# Mutating a minibinder against a DUF503 protein

The starting design is a helical minibinder of 72 residues, set against a DUF503 domain-containing protein from Myxococcia. Its first two helices lie on the target's β-strands, and the loop between them follows a strand edge. Every structure and outcome here is computed, and none comes from an assay.

Target sequence: MVVGVCQISLSLPGVTSLKAKRSIIRKVLDRTANRFNVSVAEVGQQDAHRQATLGFAVVSGDRRHANSMLDSIAAFVEGSADAVVLDRSTELVSMGDVGDWTD

Starting design: MSKLESLKKAIDILAEIAKSGVLNESQKELYIKVLPPEYQKKIKDDASIEDVIEVLIEYMKEKYEKLKKELQ

Here is the predicted structure of the unmutated complex.
């Protein structure tokens, strides 16, 4: 079993208030959670109105499947808002000793 | 990124998800299944997904500290 996490940093160039940003981000989070049956959050830059950092997690028995799920979710997030992706990072965590990989 | 750094990042992301995220109840059983038996026993029958994620974070923090000691 692996836990896969992804963090996506977004620029929101047309956003002029923190209230407007939070409305946009809440919609993205809601749509993403419903589309992929995953849990998602804003994980950084919560007080910035022109940027957001979103995070989500998946569980799978297979590292390849976990990566595929994370890629699909990230692509959906990219298409869900009038936003520019600044950075994306993915980590896979093995939840046991058997089959651990050294990075 | 080292295993220690990857584990720390996963813990931090899961903590924000549990604190303020949009949570999907369909993940609850999967999160339970990644836990070893001693941590599964901490999960009550009426546990919310937040409760399960918090138990998962507790286990991952134990793994983090154990790995950190082994590298010293």
């Amino acid at each position: 079993m692996v836990v896969g996490v992804c963090q996506i940093s977004l620029s929101l160039p047309g956003v002029t208030s923190l209230k407007a940003k939070r409305s946009i981000i809440r919609k993205v989070l809601d749509r993403t959670a419903n589309r992929f049956n995953v849990s998602v959050a804003e994980v950084g830059q919560q007080d910035a109105h022109r940027q957001a950092t979103l995070g989500f997690a998946v569980v799978s028995g297979d590292r390849r499947h976990a990566n595929s799920m994370l890629d699909s979710i990230a692509a959906f997030v990219e298409g869900s808002a009038d936003a520019v992706v600044l950075d994306r990072s993915t980590e896979l965590v093995s939840m046991g000793d058997v089959g651990d990989w050294t990075d | 990124m080292s295993k220690l750094e990857s584990l720390k990042k996963a813990i931090d992301i899961l903590a924000e998800i549990a604190k303020s995220g949009v949570l999907n109840e369909s993940q609850k059983e999967l999160y339970i299944k990644v836990l070893p038996p001693e941590y599964q026993k901490k999960i009550k029958d009426d546990a919310s997904i937040e409760d399960v994620i918090e138990v998962l974070i507790e286990y991952m923090k134990e793994k983090y500290e154990k790995l950190k000691k082994e590298l010293q």

Binder residues A10, I13, I17, L30 and Y31 cover a largely nonpolar surface that includes target V5, A41 and V59. Binder N24 and Q27 add hydrogen bonds around target S39.

Each trial mutates the baseline, the best design so far. Residues belong to the binder unless marked as the target's.

## Trial 1: K9R + K63P

K9, in helix 1, hydrogen-bonds to target S89 and touches E91. K63, in helix 4, grazes target S94 and G96. Is this variant a stronger binder than the baseline?

Prediction: No, about equivalent. R9 adds a salt bridge to target E91 and P63 meets target W101, but Q27 loses its bonds to target S39. Gains and losses may cancel. The baseline stays.

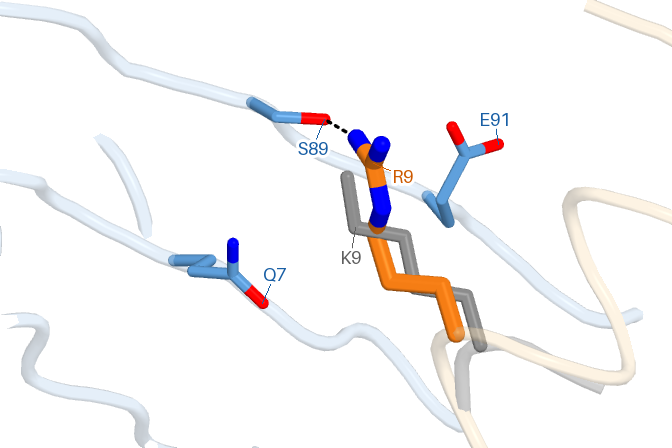
K9R beside target Q7, S89 and E91, with the old side chain gray, the new one orange and target residues blue. Each close-up shows one of several predicted models, with close polar atoms joined by dashes; the text follows the consensus of the predictions, so the two can differ.

## Trial 2: A10Y + V22R + Q27N

A10 rests on target V5. Loop residue V22 touches target L29 and A33, while Q27, in helix 2, bonds to target S39 and A57. Would you expect these mutations to loosen the binder's hold?

Prediction: Yes, it loosens greatly. Y10 bonds to target E91 and R22 forms a salt bridge with target D30, but the shorter N27 retreats to target N37. The new polar contacts may not repay that retreat or the cost of placing charge against nonpolar residues. All are discarded.

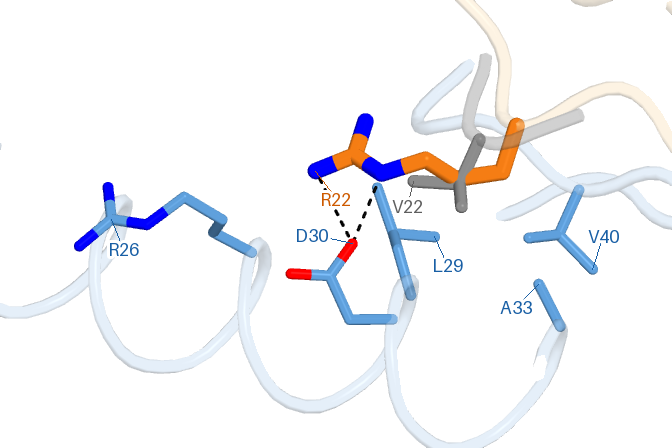
V22R with target R26, L29, D30, A33 and V40.

## Trial 3: K3Y + V22I

K3, early in helix 1, only brushes the target's tail. V22 lies against a target helix and pairs its backbone with target V40. Does this variant lose affinity?

Prediction: No, it gains affinity. Y3 rests on target V93 and bonds to the S94 backbone. I22 keeps the backbone pairing and also reaches target D30. Either could help by burying more surface. This becomes the baseline.

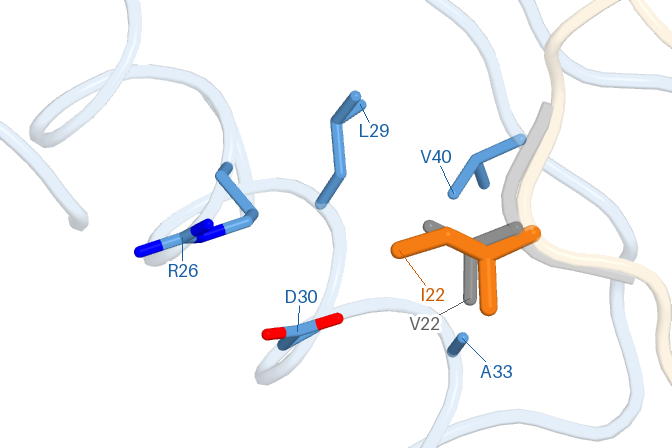
V22I with target R26, L29, D30, A33 and V40.

## Trial 4: I13L + I17S

In helix 1, I13 touches target V5 and Q7, and I17 covers target S39, A41 and F56. Is this variant a stronger binder?

Prediction: No, weaker. L13 shifts to target G55, F56 and A57. S17 bonds to the target's V40 backbone but gives up the isoleucine's packing, probably a poor trade on this nonpolar patch. Neither is kept.

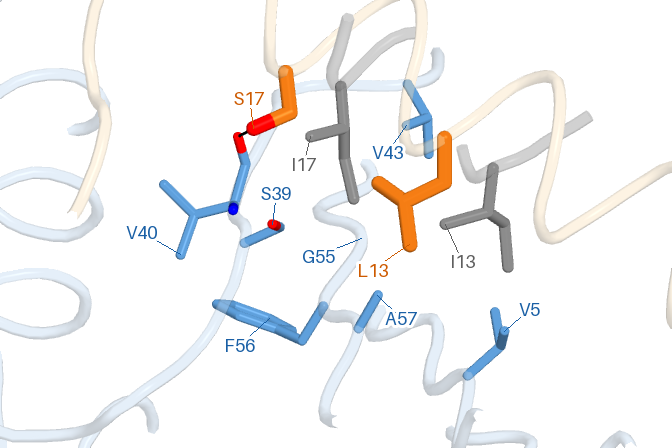
I13L + I17S with target V5, S39, V40, V43 and G55 to A57.

## Trial 5: M1K + L23Q + Y31I

The binder's M1 touches target E91, loop residue L23 skims target S39, and Y31 in helix 2 leans on target V59. Would you expect a looser hold?

Prediction: Yes, it loosens. K1 finds no steady partner and Q23 remains peripheral. I31 still meets target V59, but V34 loses target V3 and V59, so altered packing of helix 2 may contribute. The baseline stands.

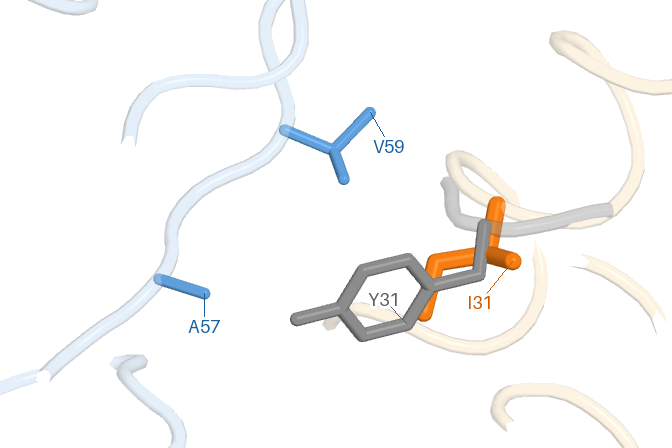
Y31I with target A57 and V59.

## Trial 6: G21F

G21 sits in the loop, in faint contact with target V40 and A41. Does G21F lose affinity?

Prediction: Yes, affinity is lost. F21 makes no lasting contact, while I17 loses target A41 and I22 loses target A33. Glycine probably permits a loop shape that phenylalanine disfavors, and it stays.

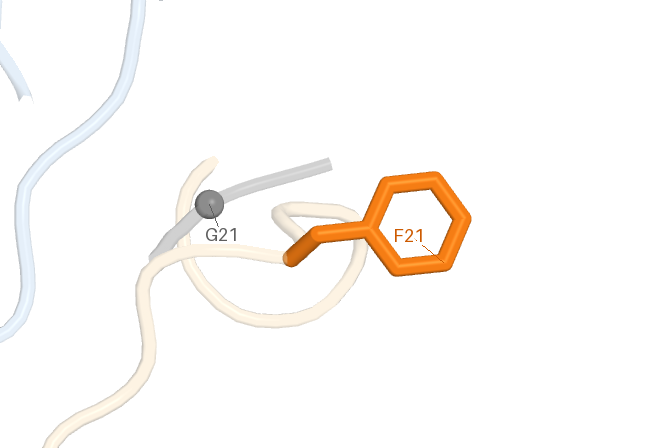
G21F, with the old binder laid onto the new pose and no target residue near enough to draw.

## Trial 7: S6R

S6, in helix 1, hydrogen-bonds to target E91. Is the S6R variant a stronger binder?

Prediction: No, roughly equivalent. R6 still touches target E91 but bonds to the target's L92 backbone instead, apparently an even exchange. The baseline keeps serine.

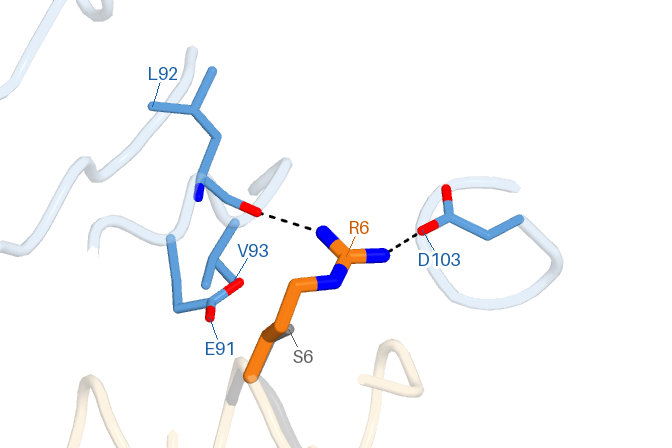
S6R with target E91, L92, V93 and D103.

## Trial 8: E16P

E16, in helix 1, touches target V43 and hydrogen-bonds to Q46. Would you expect proline to loosen the hold?

Prediction: No, it tightens it. P16 retains only target V43, but I17 gains target G55, I22 gains target V40, and Q27 bonds to the target's V59 backbone. Proline often distorts helices, and here it may seat the neighboring residues better. E16P joins the baseline.

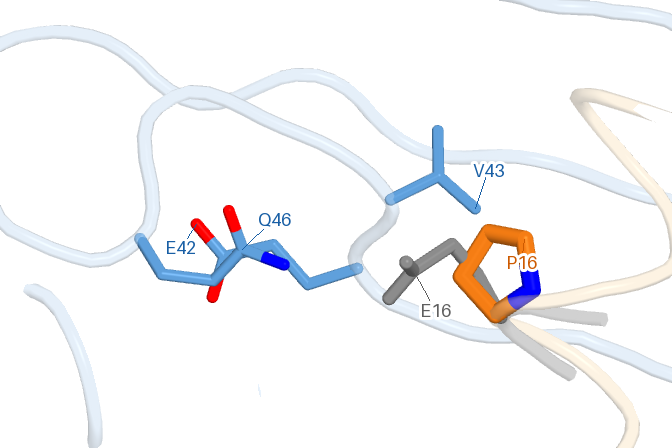
E16P with target E42, V43 and Q46.

## Trial 9: I22V + N24Q

I22 contacts target L29, D30, A33 and V40. Nearby in the loop, N24 lies against target N37 and V38, its backbone bonded to S39. Does this variant lose affinity?

Prediction: Yes, affinity drops. V22 keeps its backbone pairing but otherwise touches only target A33. Q24 bonds to the target's A33 backbone and loses S39. Reduced packing at position 22 is plausible as a cause, though not isolated. Both are dropped.

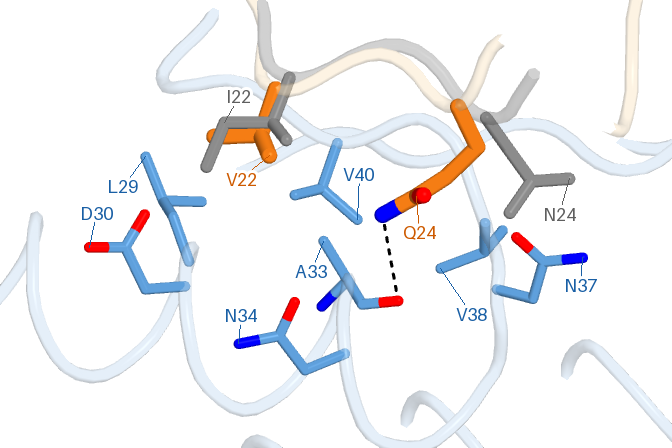
I22V + N24Q with target L29, D30, A33, N34, N37, V38 and V40.

## Trial 10: I17L

I17 now covers target S39, A41, G55 and F56. Is the leucine variant a stronger binder?

Prediction: No, weaker. L17 misses target G55, and the contacts of I22 with target V40 and Q27 with target V59 disappear. Since the two side chains are isomers, shape probably matters as well as hydrophobicity. I17 stays.

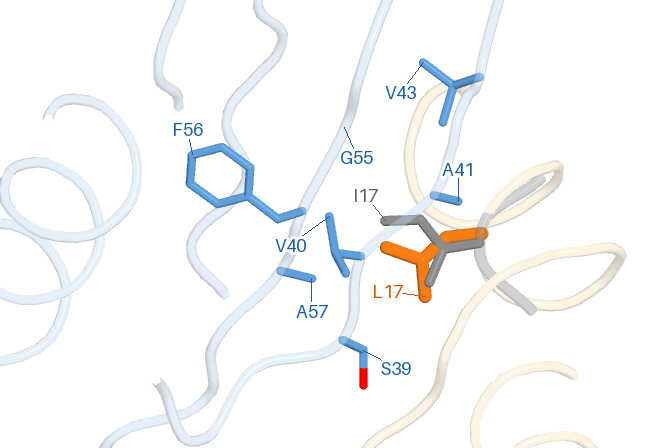
I17L with target S39, V40, A41, V43 and G55 to A57.

## Trial 11: I13V + K33E

I13 lies on target V5 and Q7, and K33, in helix 2, on target M1. Would you expect these mutations to loosen the hold?

Prediction: Yes, it loosens. V13 keeps its partners and adds target G55, which I17 loses. E33 scarcely reaches target M1, and I22 loses target V40. The shorter side chains may fit less snugly, but their effects cannot be separated. The baseline is unchanged.

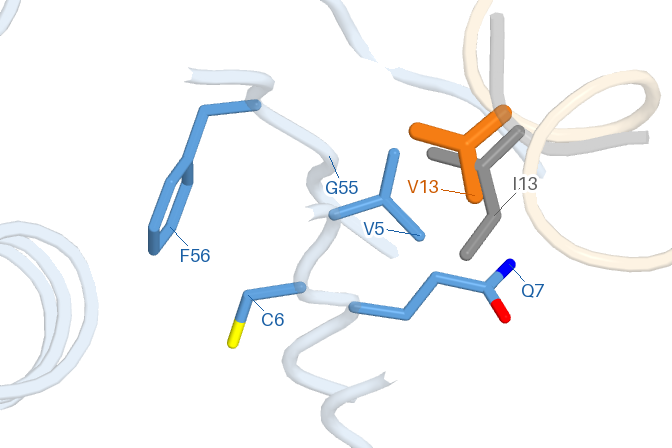
I13V with target V5, C6, Q7, G55 and F56.

## Trial 12: M1S + S6R + V34A

The binder's M1 and S6 both touch target E91. V34, in helix 2, contacts target M1, V3, V59 and M95. Does this variant lose affinity?

Prediction: No, it gains affinity. S1 largely withdraws, and A34 keeps only target M1 and M95. R6 bonds to the backbones of target L92 and D103, despite the nearby positive charge of target R63, and L67 reaches target W101. Engaging the target's tail may help, but S6R alone was neutral earlier, so the credit is unclear. All three enter the baseline.

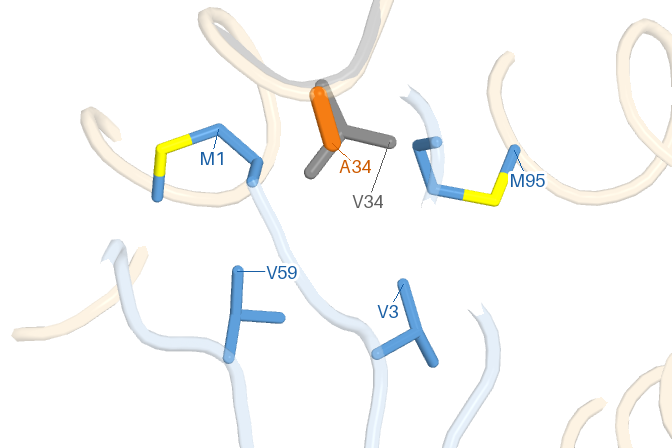
V34A with target M1, V3, V59 and M95.

## Trial 13: R6S + S26D + Q27N

R6 bonds to target L92 and D103. In helix 2, S26 bonds to target N37 and Q27 to the target's V59 backbone. Is this variant a stronger binder?

Prediction: No, weaker. S6 returns to target E91, D26 loses the bond to target N37, and N27 bonds there instead. As in trial 2, asparagine seems too short to reach the farther strand, though any of these mutations could contribute. None is kept.

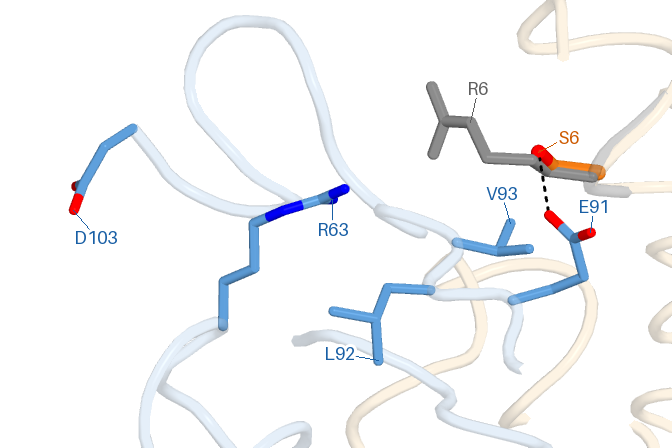
R6S with target R63, E91, L92, V93 and D103.

## Trial 14: P16E + Q27R

P16 rests on target V43, while Q27 spans target N37 and V59. Would you expect a looser hold?

Prediction: Yes, it loosens. E16 regains target Q46, and R27 bonds to the backbones of target F36 and N37 rather than V59. The contacts that I17 and I22 gained in trial 8 vanish, so removing proline may explain part of the loss. The baseline stands.

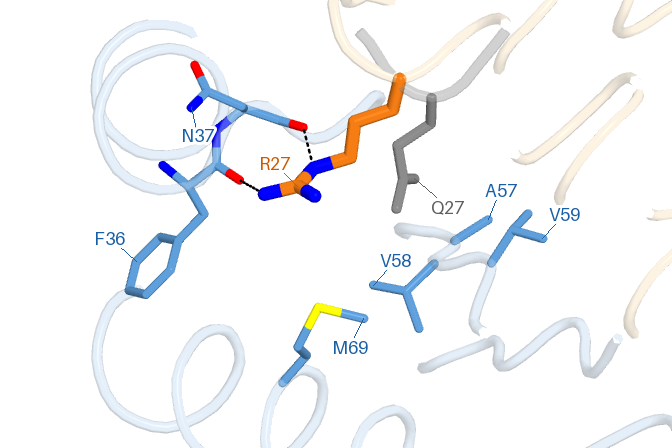
Q27R with target F36, N37, A57 to V59 and M69.

## Trial 15: I13M + N24T

I13 touches target V5 and Q7, and N24 touches target N37 and V38. Does this variant lose affinity?

Prediction: Yes, affinity is lost. M13 extends to target C6 and E91, and T24 adds a bond to the target's N37 backbone. A10 loses target V5 and contacts around target N37 rearrange, but these shifts do not clearly explain the result. Both are discarded.

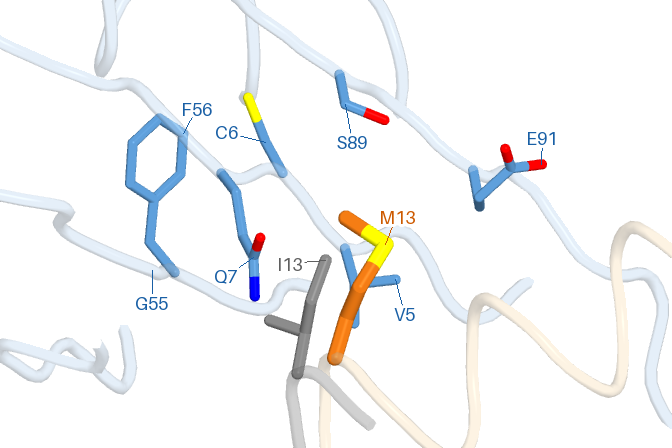
I13M with target V5, C6, Q7, G55, F56, S89 and E91.

## Trial 16: R6K + N24M

R6 bonds to the backbones of target L92 and D103, and N24's backbone bonds to target S39. Is this variant a stronger binder?

Prediction: No, weaker. K6 loses those bonds yet remains near target R63. M24 loses target S39, and Q27 lets go of target N37 and V59. Missing hydrogen bonds at either site could be responsible. The baseline stays.

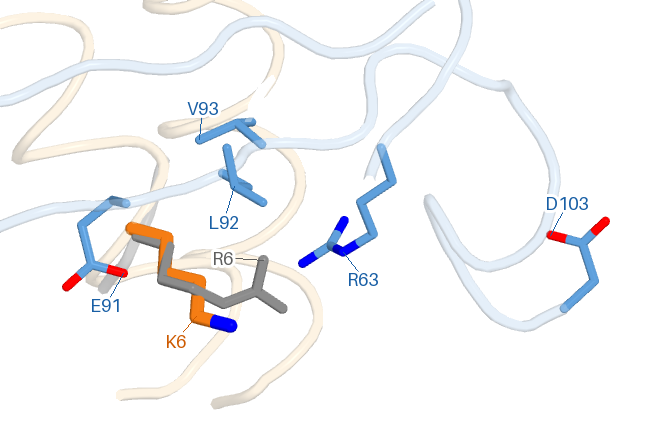
R6K with target R63, E91, L92, V93 and D103.

## What this target wants

The best design comes from trial 12 and carries M1S + K3Y + S6R + E16P + V22I + V34A. It is predicted to bind far better than the start, with a confidently modelled interface.

Final design: SSYLERLKKAIDILAPIAKSGILNESQKELYIKALPPEYQKKIKDDASIEDVIEVLIEYMKEKYEKLKKELQ

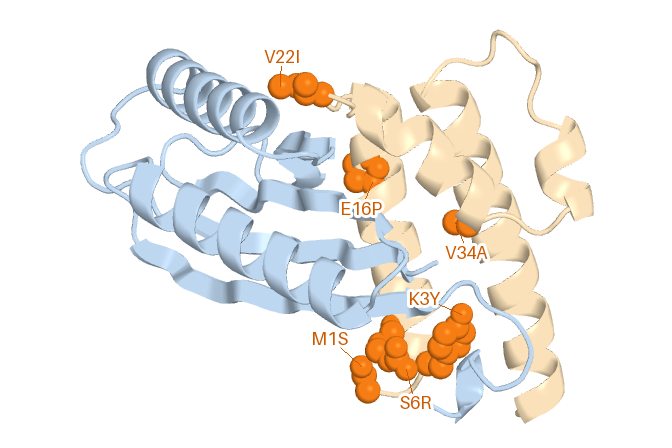
The final complex, with the target pale blue, the binder pale orange and side chains that differ from the start as orange spheres.

The predictions favor nonpolar side chains over the target's sheet: I13 on target V5, I17 on target A41 and F56, and L30 and Y31 on target V59. Single mutations support isoleucine over leucine at 17, proline over glutamate at 16, and glycine over phenylalanine at 21.

Other preferences rest on combined mutations. I22 fits between the target's helix and strand edge, with the modestly sized, polar N24 and the longer, neutral Q27 bonding nearby. Aromatic Y3 and long, hydrogen-bonding R6 engage the target's C-terminal region, while a small alanine suffices at 34.

The predictions argue against bulk at 21, a small polar residue at 17, and replacing I13, N24 or Q27, although those three were never changed alone. An added salt bridge or hydrogen bond does not ensure better predicted binding, especially when neighboring contacts are lost.